# Mutating a minibinder against HicA

The target is the mRNA interferase HicA.

Target sequence: MSIDYSKLRSLTARRLISALTQDGFKLEREKGSHRQYIHPEKGRVTISFHHPSDTFPPKTLKSIIQDAAWTEQDLKRLGLLK

Starting binder sequence: GFSKEAIAELAEEFQKLMKEARQLNQEKGEEFDKASEEEQDRVEREWLEERDRRWDQFKARFGEMYDKYSDGGELDEEEFLAKLDELINQ

In silico complex, binder last:
């Protein structure tokens, strides 16, 4: 795997949202536990959680990262990976 | 009415929910790691369904409080407990 997901399994919704905001995504819609973030060039990311400390199953986390168009270098820049 | 013991029970139940969520993540993470590729989608689906079910159960026990907070945006544990205190103490 090109990204070491073993270091990412502890990522919380709080950390992911902070990284989305830092990377220029804006909250566009919120319904129930679902939040849609929009970036003018990268598109749309949906993240679903009930509490900021929630973490995500591995394939769900991978999908969020792919929708955000984040590479390993982006993850390091955004503080999600050392 | 709402007593200091009732407030403490609500806070304790919230902490228990968070502890049980961490246990669920550990158990489902192990199940995911042992599962075949064909079964991993099912394991993740069941994992998220159980997480959501436990949250719905907690919300049902504490009435409208969660609904009020979820309408307004993000909620962290300290803000949730502070709002709970406001509603109970009037």
């Amino acid at each position: 795997m090109s990204i070491d997901y073993s270091k990412l399994r502890s990522l919380t919704a709080r950390r992911l949202i902070s990284a989305l905001t830092q990377d220029g995504f804006k909250l566009e819609r919120e319904k129930g536990s679902h939040r849609q973030y929009i970036h003018p060039e990268k598109g749309r990311v949906t993240i679903s959680f009930h509490h900021p400390s929630d973490t995500f199953p591995p394939k769900t986390l991978k999908s969020i990262i792919q929708d955000a168009a984040w590479t390993e270098q982006d993850l390091k820049r955004l503080g999600l990976l050392k | 009415g709402f007593s200091k013991e009732a407030i403490a029970e609500l806070a304790e139940e919230f902490q228990k929910l968070m502890k049980e969520a961490r246990q669920l993540n550990q158990e489902k993470g192990e199940e995911f790691d042992k599962a075949s590729e064909e079964e991993q989608d099912r394991v993740e689906r069941e994992w998220l369904e159980e997480r959501d079910r436990r949250w719905d159960q907690f919300k049902a026990r504490f009435g409208e409080m969660y609904d009020k907070y979820s309408d307004g945006g993000e909620l962290d544990e300290e803000e949730f407990l502070a709002k709970l205190d406001e509603l109970i103490n009037q």

All structures and effects described here come from computation, not from experiment.

## E49R

Problem: Binder E49, in helix 2, makes no lasting contact with HicA. Does reversing its charge matter?

Solution: Predicted affinity rises, and this mutant becomes the incumbent, the design to beat. R49 also stays clear of the target, so contacts do not explain the gain.

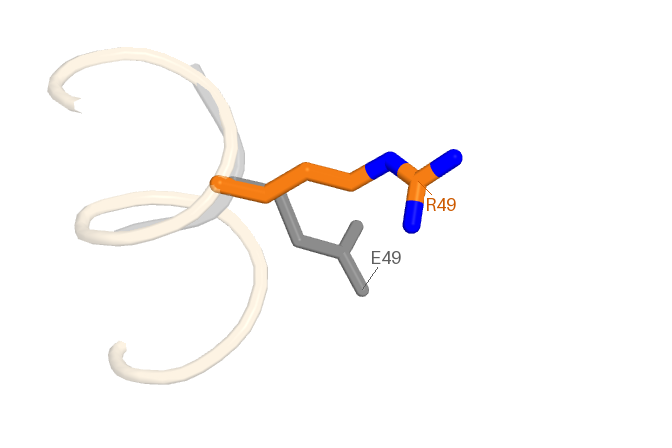
E49R, with no target residue near enough to draw; close-ups show the old side chain in gray, the new in orange and target residues in blue. Only one of the repeated predictions is pictured each time, with dashes for its possible hydrogen bonds; a bond that most other predictions lack is treated as absent in the text.

## F32I

Problem: Binder F32, in helix 1, rests against target P58 and K59. Can isoleucine take its place?

Solution: The predicted loss is large. I32 reaches only P58, although binder M18 now meets target H51 and binder W47 meets target F56. A shorter, branched side chain probably covers this patch less well than a flat ring.

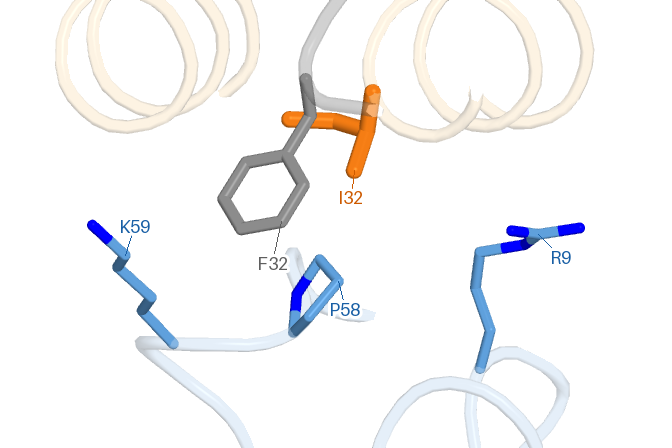
F32I with target R9, P58 and K59.

## L48A+D52N

Problem: In helix 2, binder L48 lies against target P57, and D52 hydrogen-bonds to target H50. What happens if the first shrinks and the second loses its charge?

Solution: Predicted affinity falls sharply, and the binder cannot be placed reliably. Lost nonpolar cover, a weakened hydrogen bond or both could be responsible.

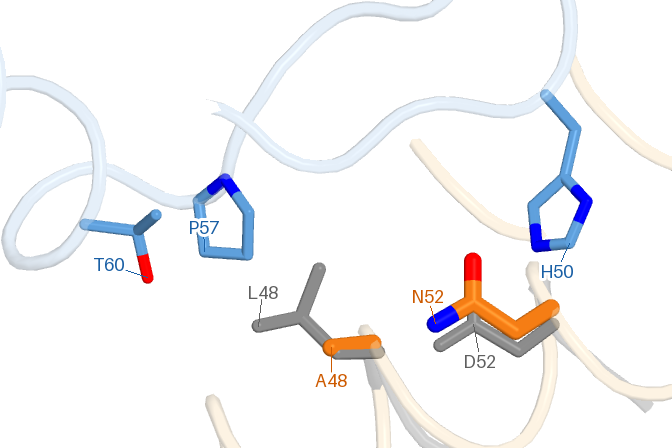
L48A+D52N laid onto the earlier pose, with target H50, P57 and T60.

## E44R

Problem: Binder E44, in helix 2, nestles against target P57, P58 and K59, and hydrogen-bonds to the K59 and T60 backbone and the T60 side chain. How does arginine fare here?

Solution: This mutant is expected to be a far weaker binder, and its placement is uncertain. The target's backbone NH groups likely need an acceptor, whereas arginine offers donors and brings positive charge near K59.

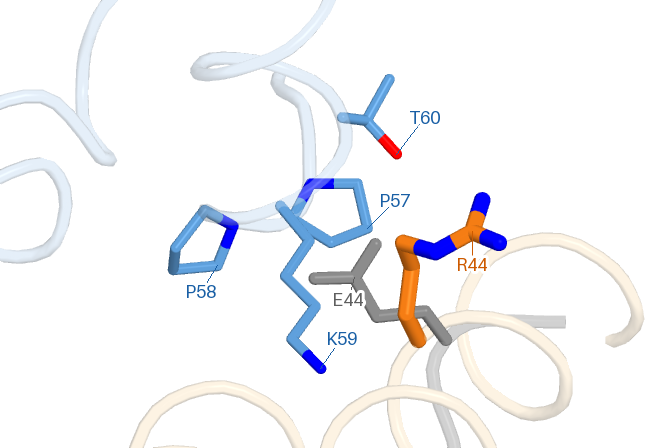
E44R with target P57, P58, K59 and T60.

## D41Q

Problem: Binder D41, in helix 2, forms a salt bridge with target K59. Will a longer, neutral side chain serve?

Solution: The predicted effect is negative. Q41 only grazes K59, and losing that polar pairing seems to outweigh new contacts from binder N25 and G29 to target R9, and from binder R51 to target D54.

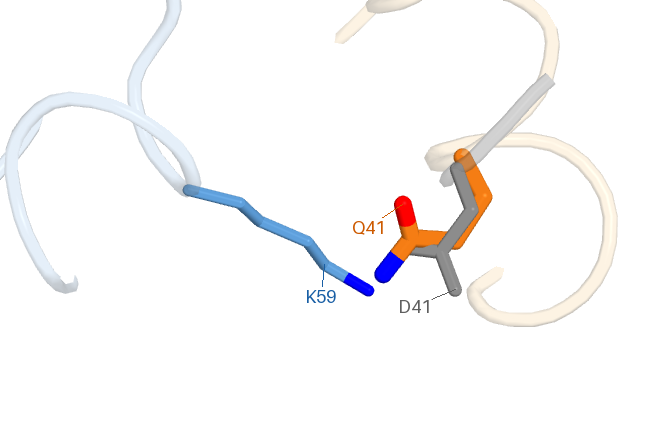
D41Q with target K59.

## E44Q

Problem: Binder E44 hydrogen-bonds to target K59 and T60. What does glutamine, similar in shape but uncharged, do here?

Solution: The predicted effect is strongly negative, and no dependable binding arrangement emerges. Since size hardly changes, the site appears to need the carboxylate, with its charge and paired acceptor oxygens.

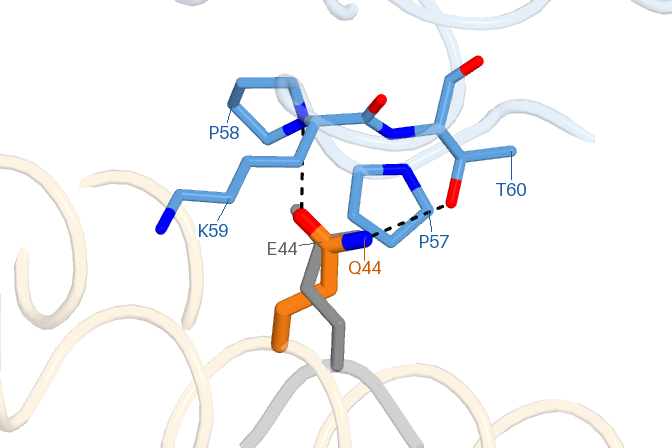
E44Q with target P57, P58, K59 and T60.

## F32Y

Problem: The ring of binder F32 covers target P58 and K59. What follows from adding a hydroxyl?

Solution: Predicted affinity falls. Y32 keeps both contacts, and the binder's E37 backbone gains a hydrogen bond to K59, so the contacts leave the loss unexplained. Perhaps this spot favors a wholly nonpolar ring.

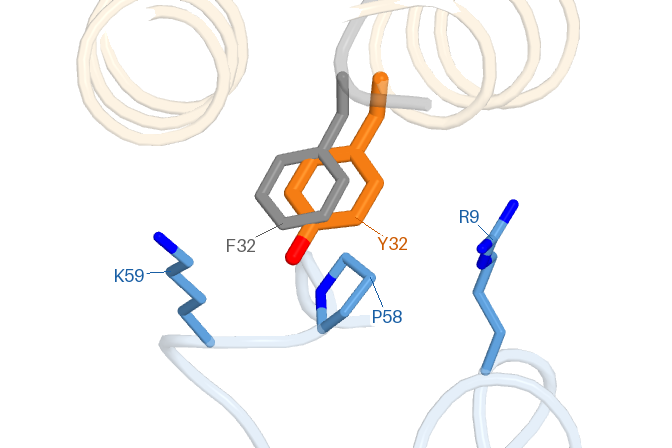
F32Y with target R9, P58 and K59.

## A6E+S36P

Problem: Neither binder A6, in helix 1, nor S36, in the following loop, touches HicA consistently. What do glutamate and proline do there?

Solution: The result is a predicted gain, and both mutations join E49R in the incumbent. Neither new residue engages the target. Proline might stiffen the loop, but the credit cannot be assigned to either mutation.

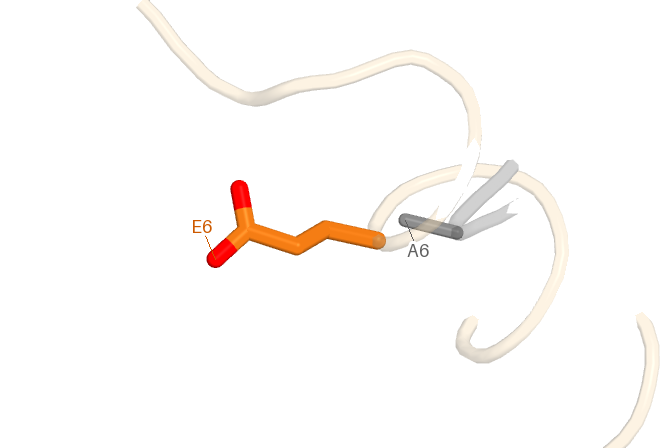
A6E, with no target residue near enough to draw.

## W55H

Problem: Binder W55, in helix 2, leans on target H50 and H51. How does a smaller, more polar ring compare?

Solution: Predicted affinity is about level, and the incumbent stays. H55 keeps both contacts and hydrogen-bonds to H51, which binder Y66 now also touches. These additions may offset the smaller ring surface.

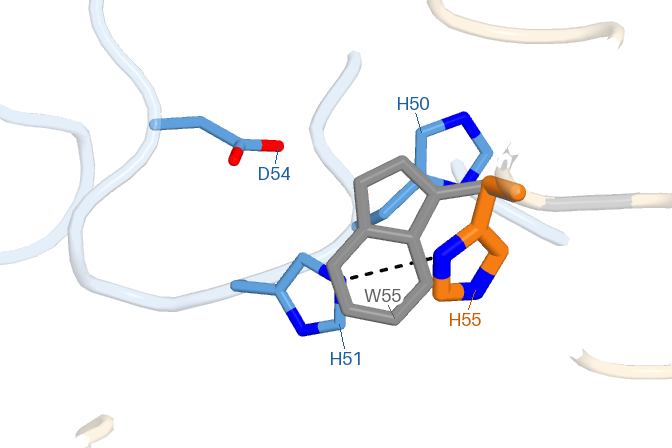
W55H with target H50, H51 and D54.

## Q40K+W47F

Problem: In helix 2, binder Q40 touches target K59, while W47 covers target P57 and P58. What do lysine and phenylalanine bring?

Solution: A large predicted loss follows, with no trustworthy model of the complex. K40 might repel K59, and F47 might cover the prolines less fully, but the pair cannot be disentangled.

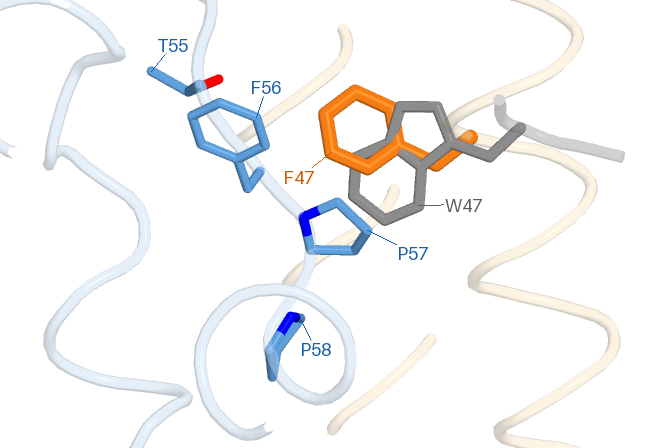
W47F with target T55, F56, P57 and P58.

## A11K

Problem: Binder A11, in helix 1, has no regular partner on HicA. Does a lysine change anything?

Solution: The predicted effect is neutral, so the incumbent keeps A11. K11 finds no partner either, consistent with a position outside the interface.

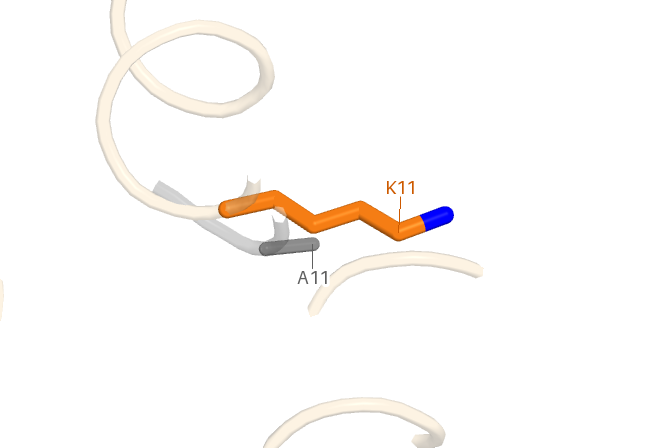
A11K, with no target residue near enough to draw.

## E44Y

Problem: Binder E44 fits against target P57 through T60. Can tyrosine, with its ring and hydroxyl, do the same job?

Solution: The mutant is expected to bind more weakly. Y44 merely brushes T60, and the binder shifts. Binder M18 and N25 find new contacts at target S53, T55 and F56, but F32 leaves target P58 and the salt bridges to target R9 and K59 break. Again, the carboxylate seems to hold the binder in position.

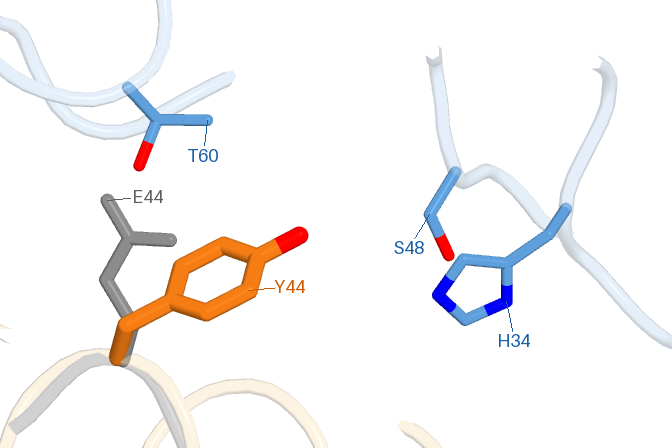
E44Y with target H34, S48 and T60, the old binder laid onto the new pose.

## W47M+E74D

Problem: Binder W47 spans target P57 and P58. Binder E74, in a loop, forms a salt bridge with target R35 and hydrogen-bonds through its backbone to target R14. What if both get smaller?

Solution: Predicted affinity falls. M47 touches only P57, and D74 keeps the backbone bond but loses R35. Binder D76 also loses its salt bridge to R14. Reduced reach at either mutated position could account for the drop.

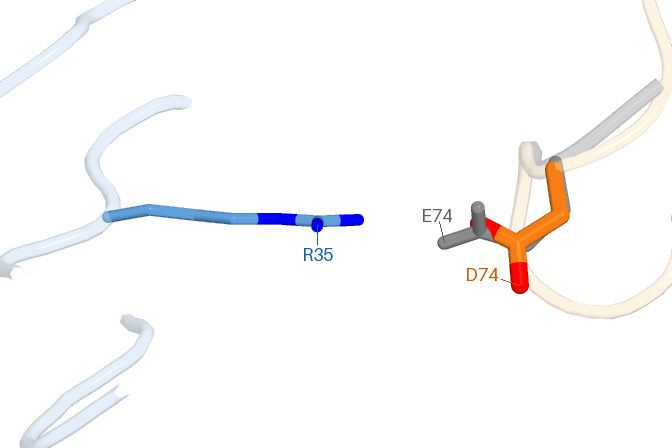
E74D with target R35.

## D41N

Problem: Binder D41 pairs its charge with target K59. What about asparagine, neutral but equally long?

Solution: Predicted affinity is essentially unchanged, and the incumbent stands. N41 hydrogen-bonds to K59. Taken with D41Q, this suggests that a well-placed oxygen matters more here than charge.

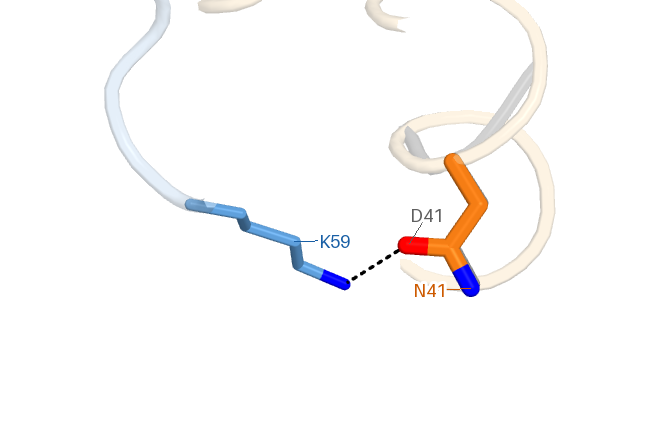
D41N with target K59.

## L75V

Problem: Binder L75, in a loop, hydrogen-bonds to target H51 through its backbone. Does switching the side chain to valine matter?

Solution: The predicted effect is negative. V75 only skims target R14, H51 and P52, while binder D76 and E79 lose their salt bridges to R14. Branching next to the backbone may reshape the loop.

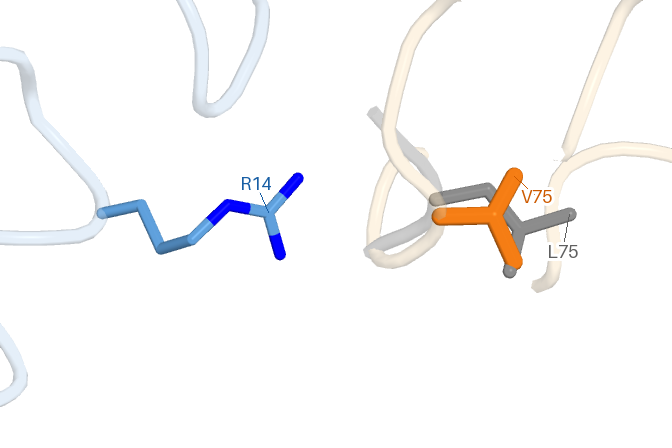
L75V with target R14.

## N25D

Problem: Binder N25, in helix 1, hydrogen-bonds to target T55. What happens when its amide becomes a carboxylate?

Solution: This is expected to be a stronger binder, and N25D enters the incumbent. D25 hardly touches T55, but binder R51 moves its hydrogen bond from the backbone of target S48 to that of T55. That rearrangement may help, though the contacts explain the gain poorly: binder D76 and E79 lose their salt bridges to target R14 here too, so that loss alone need not be harmful.

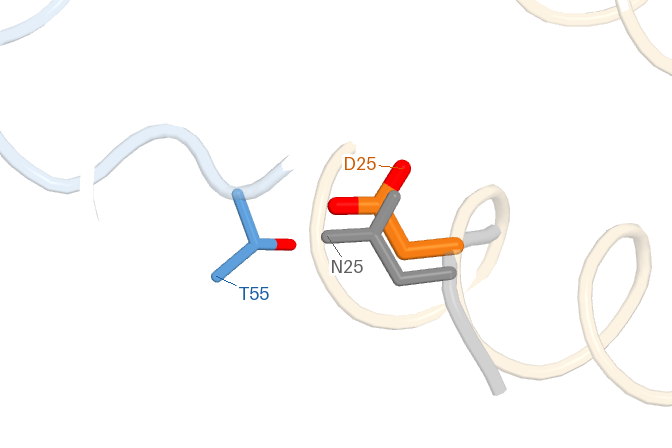
N25D with target T55.

## R51S

Problem: Binder R51, in helix 2, now lies along target H50 and hydrogen-bonds to the target's T55 backbone. Can serine stand in?

Solution: Predicted affinity drops steeply, and the binder's position becomes unclear. Serine is probably too short to supply either interaction.

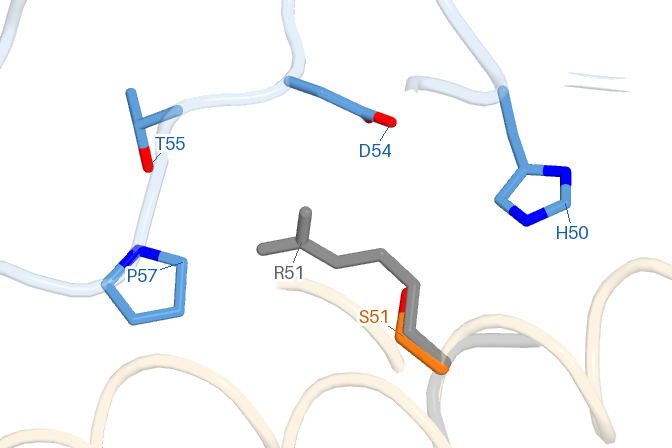
R51S laid onto the earlier pose, with target H50, D54, T55 and P57.

## F32D

Problem: Binder F32 sits against target P58 and the positively charged K59. How does aspartate do?

Solution: The outcome is a predicted loss. D32 touches K59 and bonds to it through the backbone, but leaves P58, and the binder shifts. Binder M18 and D25 gain contacts, while E44 slips off target P57 and the salt bridges to target R9 and K59 disappear. Charge apparently cannot replace the nonpolar ring.

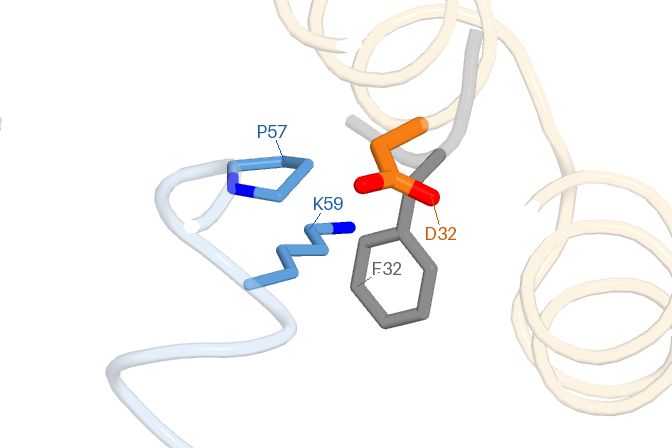
F32D with target P57 and K59, the old binder laid onto the new pose.

## What HicA wants from a binder

The best design is A6E+N25D+S36P+E49R. It has a confidently modelled interface and is predicted to bind far more strongly than the start.

Final sequence: GFSKEEIAELAEEFQKLMKEARQLDQEKGEEFDKAPEEEQDRVEREWLRERDRRWDQFKARFGEMYDKYSDGGELDEEEFLAKLDELINQ

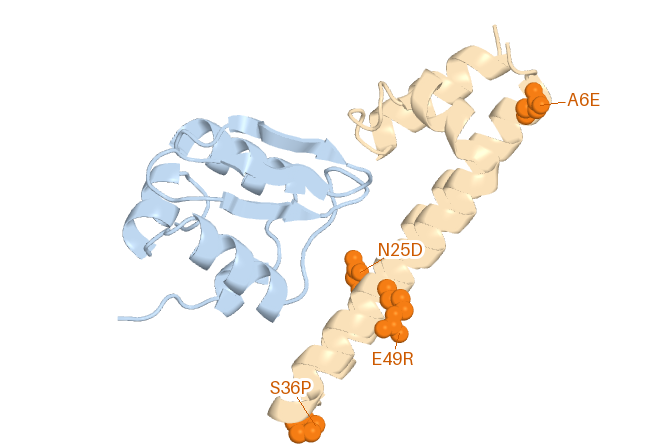
The final complex, with the target pale blue, the binder pale orange and side chains that differ from the start as orange spheres.

The predictions favor preserving the grip on target P57 through T60. That means glutamate at binder position 44 to accept hydrogen bonds, phenylalanine at 32 against P58 and K59, and aspartate or asparagine at 41 facing K59. Binder W47 and L48 cover the prolines and seem worth keeping, although each was changed only alongside another mutation.

Around target H50 and H51, the predictions favor binder R51, which also reaches the target's T55 backbone, and a ring at 55, either tryptophan or histidine. Leucine is preferred to valine at 75. Binder D52 bonds to H50, F14 and M18 touch H51, D33 pairs with target R9, and the E74 backbone bonds to target R14, but none of these was mutated alone.

The changes to avoid are replacing E44 or F32, shortening R51 and putting glutamine at 41. The predicted gains come instead from positions with little or no direct contact in the final design, while the central contacts stay in place.